The target was the formate dehydrogenase accessory sulfurtransferase FdhD from Methanomicrobiales.

Target sequence: MHCSLILQEGGEVVCGVEDMGRHTTVDKAVGIALLQGVNLGRCYLVCSGRLPIDMVAKVYRAGIPVMVSNNAAFAGGIGFAELVNMTLAGSVRPPG

Starting antibody Fv, with heavy (HC) and light (LC) chains each numbered sequentially: VH: QVQLQQSGAELVKPGASVKISCKASGVTNPYPPRNWVKQRPGKGLEWIGQIRPRDGETNYNGKFKGKATLTADKSSSTAYMQLSSLSSEDSAVYFCARFVQLYFANVKEYWGQGTSVTVSS VL: DIQMTQTTSSLSASLGDRVTISCRASQDAISALNWYQQKPDGTVKLLIYYAKFRVSGVPSRFSGSGSGTDYSLTISNLEQEDIATYFCQQLRNEVYTFGGGTKLEIK

Folding the sequences together gives this model.
């Protein structure tokens, strides 16, 4: 089971999703946030899984500037976030 | 058992204003916005804008800025749309709608029955 | 603003058929796209959100697909109750835009 939350500035939860697929939780969370009419540019996404580059890119393309994980980001995900000035926060800072 | 009940049909003269209401009943989460949609006879759907009842925050389709004004009364769970400077192009059915989810719950969107506005010349 | 085009304005099919309704965005909609059903009595219902996810209570014969600028709603095993007009709606950049609609008739 994977989980994704979208929160707005100030920490209020916009939506949360559980699913078997890590990418599915992100997609559903973004889709539900859009139905809620929030400004994704003033939100951040919290997820329970590792952050590969394609997932970080997806969140960036949705317009969400901050992504937080309770797990380490892959090196590719960190590199992409730095390239596009996206903020990542993970529980682990491996080599880099 | 969420229901959206809209106010009744309006017959109005050109140049006048009208205010349409949309009352939500049932379990209500104040976070989701109330959306407003226009449909002229035999035509498609047009999004007008939305209002979040909790704090009154609004977002409009640029086409309807100056035409539509959205307000809400949090205590009565009622959203309002005022249409100003009415002309024949404003004759349409107007719907309100809202999305519903609780944390980790299923998704649903509820629509009101529609309010017909007829602008007579 | 992103414009949504449904080039097929009406479509006829038989009961039990599989039909596909198309929607094209003027720019990348990033899957921020919904599908709605409007019955002949005027009733409107959200079917699909974020291009592919069915709303609670929507039959599994409805499915959404697509990405970028091209999106589709597929209805398998058409039933009489599926007579309706179908609209796509994009939600990117907080300005929501409906397509022109595709009216589905049986027979």
């Amino acid at each position: 089971m994977h989980c994704s939350l979208i929160l707005q500035e100030g920490g209020e939860v916009v939506c949360g999703v559980e699913d078997m697929g890590r990418h599915t939780t992100v997609d559903k969370a973004v889709g539900i946030a859009l139905l809620q009419g929030v400004n994704l540019g003033r939100c951040y996404l919290v997820c329970s899984g590792r952050l590969p580059i394609d997932m970080v890119a997806k969140v960036y393309r949705a317009g969400i500037p901050v992504m937080v994980s309770n797990n380490a980001a892959f090196a590719g995900g960190i590199g992409f976030a730095e390239l596009v000035n996206m903020t990542l926060a993970g529980s682990v800072r491996p080599p880099g | 058992q969420v229901q959206l009940q809209q106010s009744g049909a309006e017959l109005v003269k050109p140049g006048a204003s009208v205010k349409i209401s949309c009352k939500a009943s049932g379990v209500t989460n104040p976070y989701p916005p109330r959306n407003w949609v226009k449909q002229r006879p035999g035509k498609g759907l047009e999004w007008i804008g939305q209002i979040r009842p909790r704090d009154g925050e609004t977002n409009y389709n640029g086409k309807f800025k100056g035409k539509a004004t959205l307000t809400a009364d949090k205590s009565s769970s009622t959203a309002y749309m005022q249409l100003s400077s009415l002309s024949s192009e404003d004759s349409a059915v107007y719907f309100c709608a809202r999305f519903v989810q609780l944390y980790f719950a299923n998704v649903k969107e509820y629509w009101g029955q529609g309010t017909s506005v007829t602008v007579s010349s | 603003d992103i414009q949504m085009t449904q080039t097929t304005s009406s479509l006829s099919a038989s009961l039990g058929d599989r039909v596909t309704i198309s929607c094209r965005a003027s720019q990348d909609a990033i899957s921020a796209l919904n599908w709605y059903q409007q019955k002949p009595d005027g009733t409107v219902k959200l079917l699909i959100y974020y291009a592919k996810f069915r709303v609670s209570g929507v039959p599994s014969r409805f499915s959404g697909s697509g990405s970028g600028t091209d999106y589709s709603l597929t209805i398998s095993n058409l039933e009489q109750e599926d007579i309706a007009t179908y609209f796509c709606q994009q939600l990117r950049n907080e300005v929501y835009t409906f397509g022109g609609g595709t009216k589905l008739e049986i027979k």

All structures were computed rather than measured, so every effect on binding was a prediction.

## Step 1: HC P32R + LC F53W

HC P32 grazed target Q36, while LC F53 lay against the helical target residues T24, D27 and K28. Predicted binding after the two substitutions was far weaker than for the starting design, which remained the running best. The variant could not be placed reliably on the target, so contacts offered no explanation.

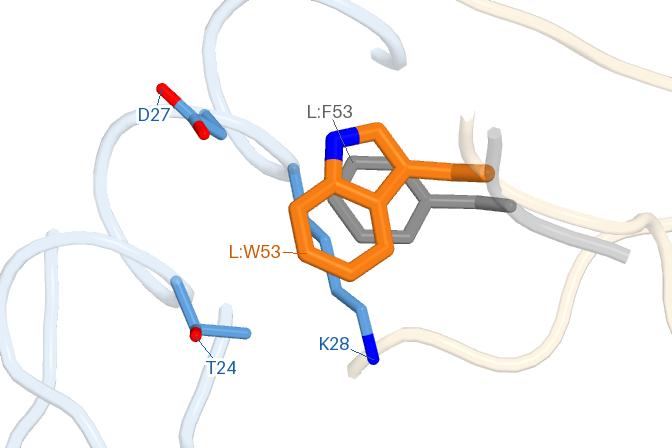
LC F53W beside target T24, D27 and K28, with the old side chain gray, the new one orange and target residues blue. These views use one predicted model apiece and draw its polar contacts as dashes; the text follows the consensus of the predictions, so the two can differ.

## Step 2: HC Y31F + HC Q101Y

HC Y31 hydrogen-bonded to target Q8 and touched E12, V14, Q36 and V38; HC Q101 rested on target I32. Introduced together, the substitutions roughly conserved the predicted affinity and were not retained. HC F31 kept only target E12, whereas HC Y101 contacted target C15 and I32 and bonded to the G16 backbone. Gains at one position may have offset losses at the other.

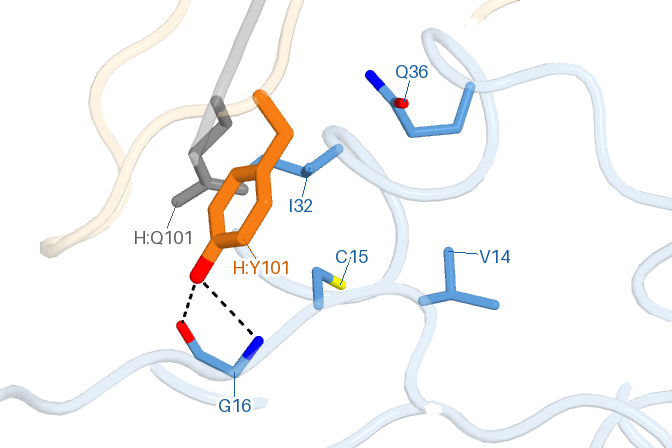
HC Q101Y with target V14, C15, G16, I32 and Q36.

## Step 3: HC F99V + LC D28I + LC L91E

HC F99 covered target I32, L35 and Q36, LC D28 formed a salt bridge with target R61, and LC L91 met target L34. When this combination was examined, modelled binding was greatly diminished. No dependable complex emerged, but removing a salt bridge and placing a carboxylate beside a leucine were both plausible costs.

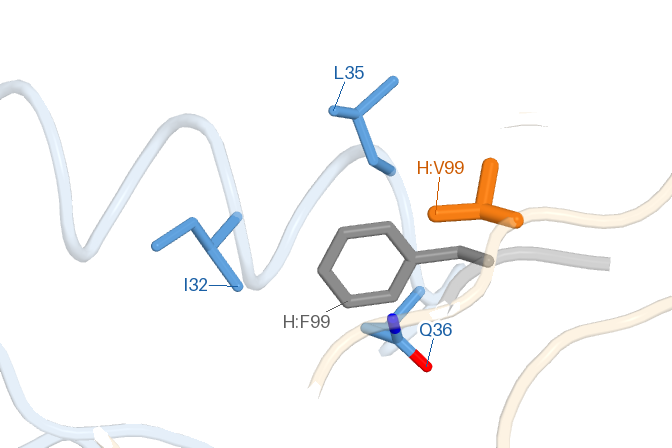
HC F99V with target I32, L35 and Q36.

## Step 4: LC F53R + LC L91V

Both original residues touched the target helix, LC F53 at T24, D27 and K28 and LC L91 at L34. Binding after their replacement was predicted to be much weaker. The new geometry was uncertain, although either substitution could have reduced nonpolar contact with the helix.

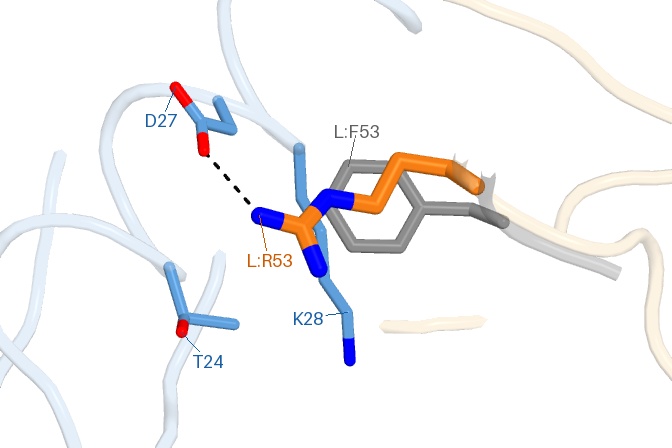
LC F53R with target T24, D27 and K28.

## Step 5: HC R54Y + HC F99V + HC F104Y

HC R54 formed a salt bridge with target E12, HC F99 contacted target I32, L35 and Q36, and HC F104 leaned on target E18. The three substitutions gave a computed affinity that was essentially conserved, and the running best stood. HC Y54 only brushed E12, HC V99 kept L35, and HC Y104 still met E18. The salt bridge and the ring at HC 99 thus appeared dispensable in this combination.

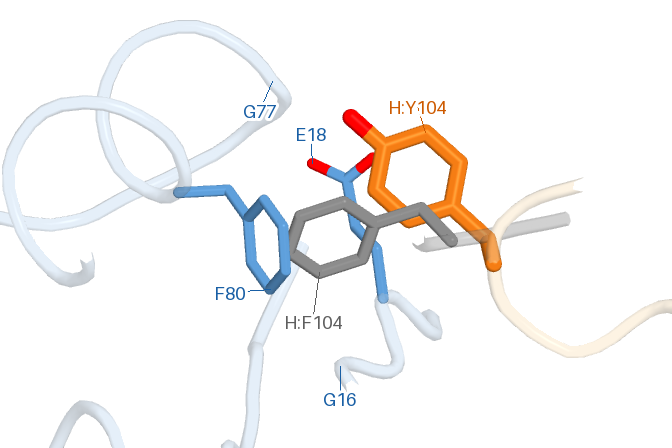
HC F104Y with target G16, E18, G77 and F80, the old binder superimposed on the new pose.

## Step 6: HC F104P + LC L91F

HC F104 had rested against target E18, and LC L91 against target L34. Predicted binding was diminished by the pair. HC P104 merely skimmed the target strand from G16 to E18. LC F91 reached target L34 and L35, but LC Y49 lost target G31 and LC E94 lost target N39. Poorer strand coverage or displacement by the larger ring could have been responsible.

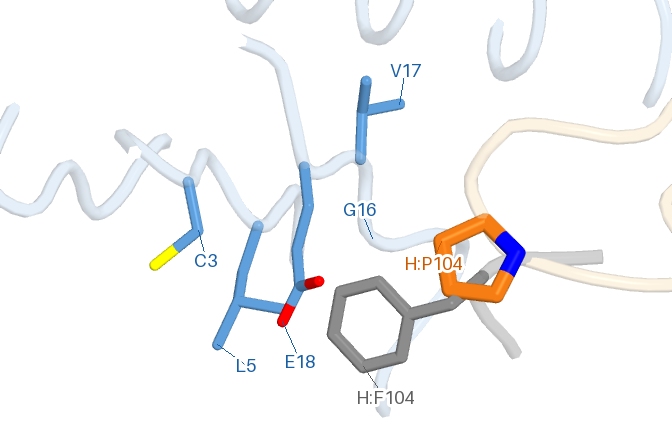
HC F104P with target C3, L5, G16, V17 and E18.

## Step 7: LC D28S + LC A32K

LC D28 paired with target R61, and LC A32 lightly touched target L34. Modelled binding after these substitutions was far weaker, and no trustworthy arrangement was found. Loss of the salt bridge may have mattered, as may crowding from a long, charged lysine beside a hydrophobic surface.

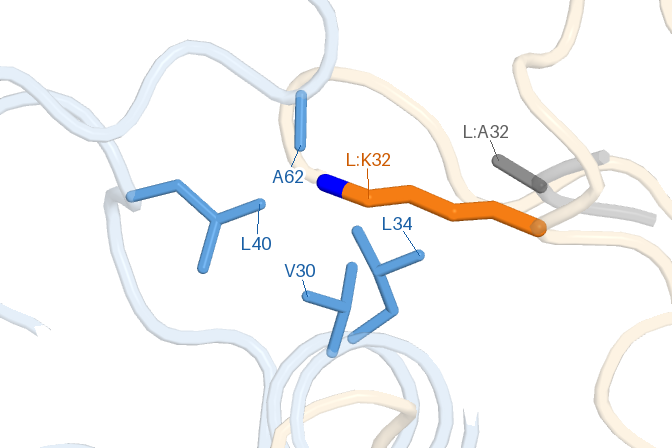
LC A32K overlaid on the earlier pose, with target V30, L34, L40 and A62.

## Step 8: HC V107I + LC Y50A

HC V107 contacted target I32, while LC Y50 spanned target D27, V30, G31 and L34. Introduced into the binder, the substitutions compromised the predicted affinity. HC I107 retained I32, but LC A50 scarcely reached D27 and G31. The missing aromatic ring seemed the likelier cause, although it was not tested alone.

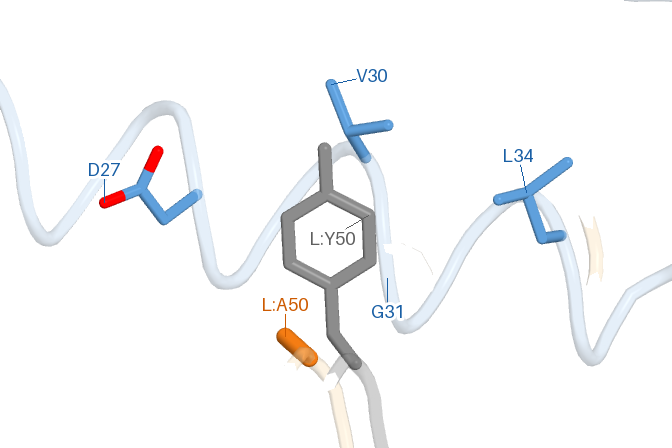
LC Y50A with target D27, V30, G31 and L34.

## Step 9: HC R52E + HC F104M + LC E94D

HC R52 bordered target Q36, G37 and V38, HC F104 met target E18, and LC E94 bonded to the target N39 backbone. On examination of this variant, computed binding was sharply diminished. Without a reliable structure, the charge reversal, the lost ring and the shortened acid could not be told apart as causes.

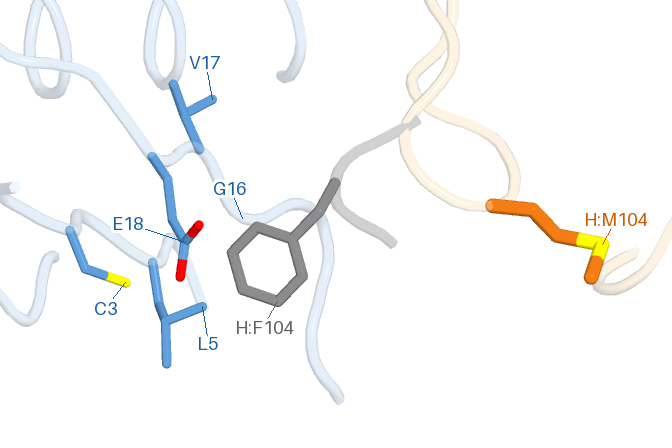
HC F104M overlaid on the earlier pose, with target C3, L5, G16, V17 and E18.

## Step 10: HC P32S + LC L91M

HC P32 made marginal contact with target Q36, and LC L91 sat against target L34. Binding after the exchange was expected to be far weaker. The complex was poorly defined, leaving only the inference that a less constrained loop or a more flexible side chain might have been costly.

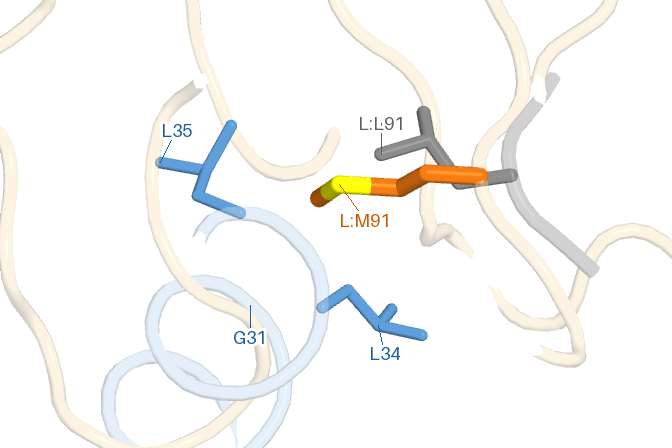
LC L91M overlaid on the earlier pose, with target G31, L34 and L35.

## Step 11: HC F99V + LC L91I

HC F99 had covered target I32, L35 and Q36, and LC L91 only target L34. Together the substitutions gave an improved predicted affinity, and the variant became the running best.

HC V99 kept L35, while LC I91 engaged both L34 and L35. HC Y31 gained a hydrogen bond to target E12, although LC E94 and LC Y96 lost theirs to the target backbone. The two branched side chains may have fitted the leucine pair more closely. Neither branching nor reach alone explained this, since valine and phenylalanine at LC 91 had appeared in poorer variants.

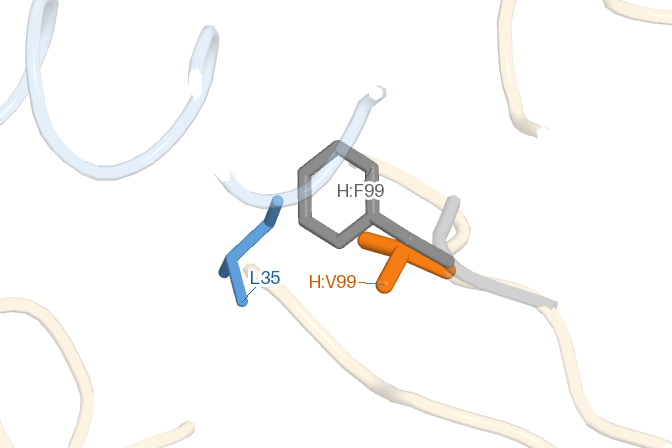
HC F99V with target L35, the old binder superimposed on the new pose.

## Step 12: HC D55L + LC A29L

Neither HC D55 nor LC A29 had a persistent target contact. When the pair was examined, predicted binding was enhanced, and both substitutions were carried forward. The leucines made no lasting contact either. Elsewhere, HC F104 gained target G16 and V17 and LC I30 gained target R61, while HC P33 lost target G37 and LC K52 lost its salt bridge to target D27. An indirect effect on loop shape was possible, but the contacts did not settle the cause.

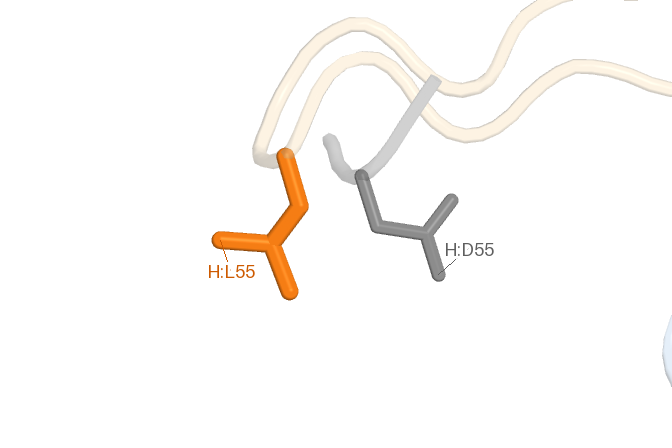
HC D55L, with no target residue near enough to be drawn.

## Step 13: HC R54K + HC A105G + LC I30V

HC R54 paired with target E12, HC A105 grazed target E18, and LC I30 lay against target R61. Modelled binding after the three substitutions was stronger, making this the running best.

HC K54 no longer held E12, and LC V30 kept R61. HC G105 formed a main-chain hydrogen bond with target G16, while HC Q101 lost its bond to G16 and gained contact with target C15. The salt bridge between LC K52 and target D27 returned. Glycine may have let the loop approach the strand more closely, although its contribution was not isolated.

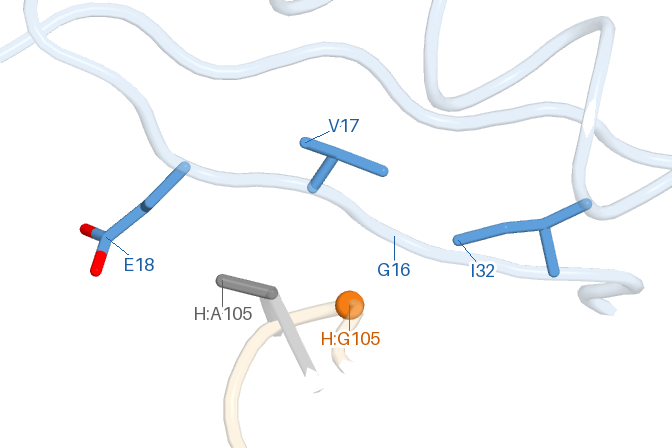
HC A105G with target G16, V17, E18 and I32.

## Step 14: HC Y31T + HC Q50L + LC F53G

HC Y31 rested on target E12, HC Q50 brushed target G37, and LC F53 covered target T24, D27 and K28. Once introduced, the substitutions compromised the computed affinity. HC T31 hardly reached E12, while HC L50 and LC G53 made no stable contact. The bonds from HC R52 to target Q36 and from LC K52 to target D27 also disappeared. Uncovering the helix probably contributed to the decline.

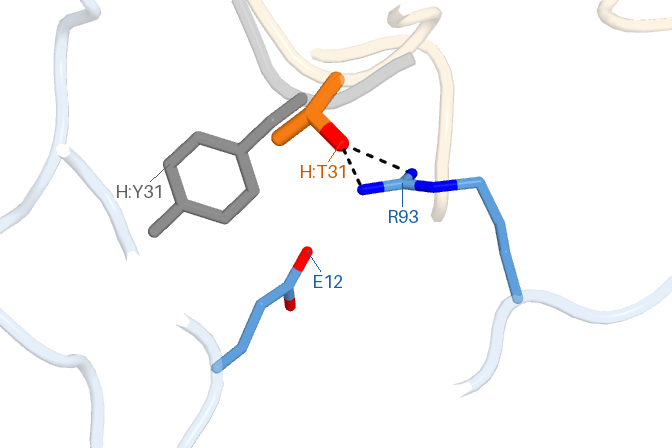
HC Y31T with target E12 and R93, the old binder superimposed on the new pose.

## Step 15: LC A51S + LC E94Q

In the running best, neither LC A51 nor LC E94 touched the target consistently. Predicted binding was largely unaffected by their replacement, which was not retained. LC S51 stayed out of contact, whereas LC Q94 bonded to the target G37 backbone and touched V38 and N39. HC Q101 and LC Y96 regained bonds to the target backbone, but HC G105 lost its own. The added polar contacts may have done little more than replace bonds to water.

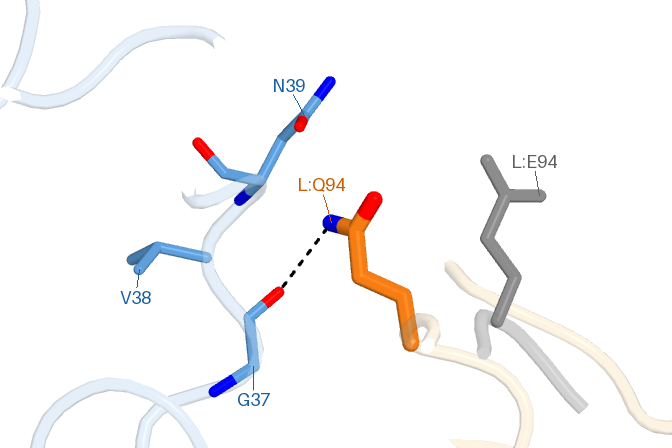
LC E94Q with target G37, V38 and N39.

## Step 16: HC Y31D + LC A32S

HC Y31 contacted target E12, and LC A32 skimmed target L34. Expected binding after these substitutions was about the same, leaving the running best unchanged. LC S32 kept its slight contact, while HC D31 placed a negative charge near E12. The contacts did not explain why this potential repulsion was tolerated.

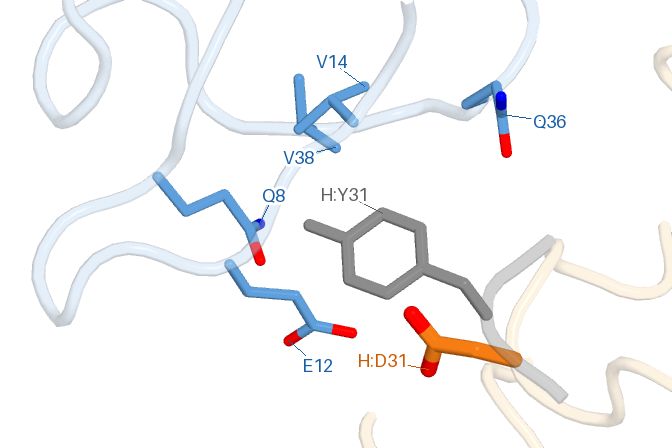
HC Y31D with target Q8, E12, V14, Q36 and V38.

## The final design and the target's preferences

The best design came from step 13 and was predicted to bind far better than the start. It carried HC R54K + D55L + F99V + A105G and LC A29L + I30V + L91I.

Final sequence: VH: QVQLQQSGAELVKPGASVKISCKASGVTNPYPPRNWVKQRPGKGLEWIGQIRPKLGETNYNGKFKGKATLTADKSSSTAYMQLSSLSSEDSAVYFCARVVQLYFGNVKEYWGQGTSVTVSS VL: DIQMTQTTSSLSASLGDRVTISCRASQDLVSALNWYQQKPDGTVKLLIYYAKFRVSGVPSRFSGSGSGTDYSLTISNLEQEDIATYFCQQIRNEVYTFGGGTKLEIK

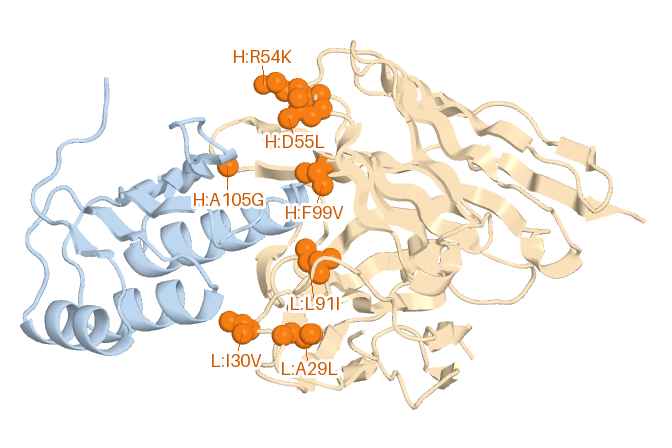
The final complex, with the target pale blue, the binder pale orange and side chains differing from the start as orange spheres.

The predictions favored broad nonpolar coverage of the target helix from T24 to Q36. Aromatic rings at LC Y49, Y50 and F53 lay along it, while aliphatic side chains at LC I91, HC V99 and HC V107 gathered around target I32, L34 and L35. Complementary charges flanked this patch, with LC D28 facing target R61 and LC K52 facing target D27, and HC R52 bonded to the target backbone at Q36 and G37. Along the target strand from V14 to E18, the favored arrangement combined polar HC Q101, aromatic HC F104 and a backbone bond from HC G105. Leucines at HC 55 and LC 29 were favored jointly despite lacking steady contact.

The predictions disfavored variants that removed the rings at LC 50, LC 53 or HC 104, lost the acid at LC 28, or placed charge beside target L34, although each change was tested only in combination. LC 91 appeared sensitive to shape, since isoleucine was its only replacement found in an improved variant. By contrast, the contacts of HC 31 and HC 54 with target E12 tolerated change, and extra hydrogen bonds did not by themselves ensure stronger predicted binding.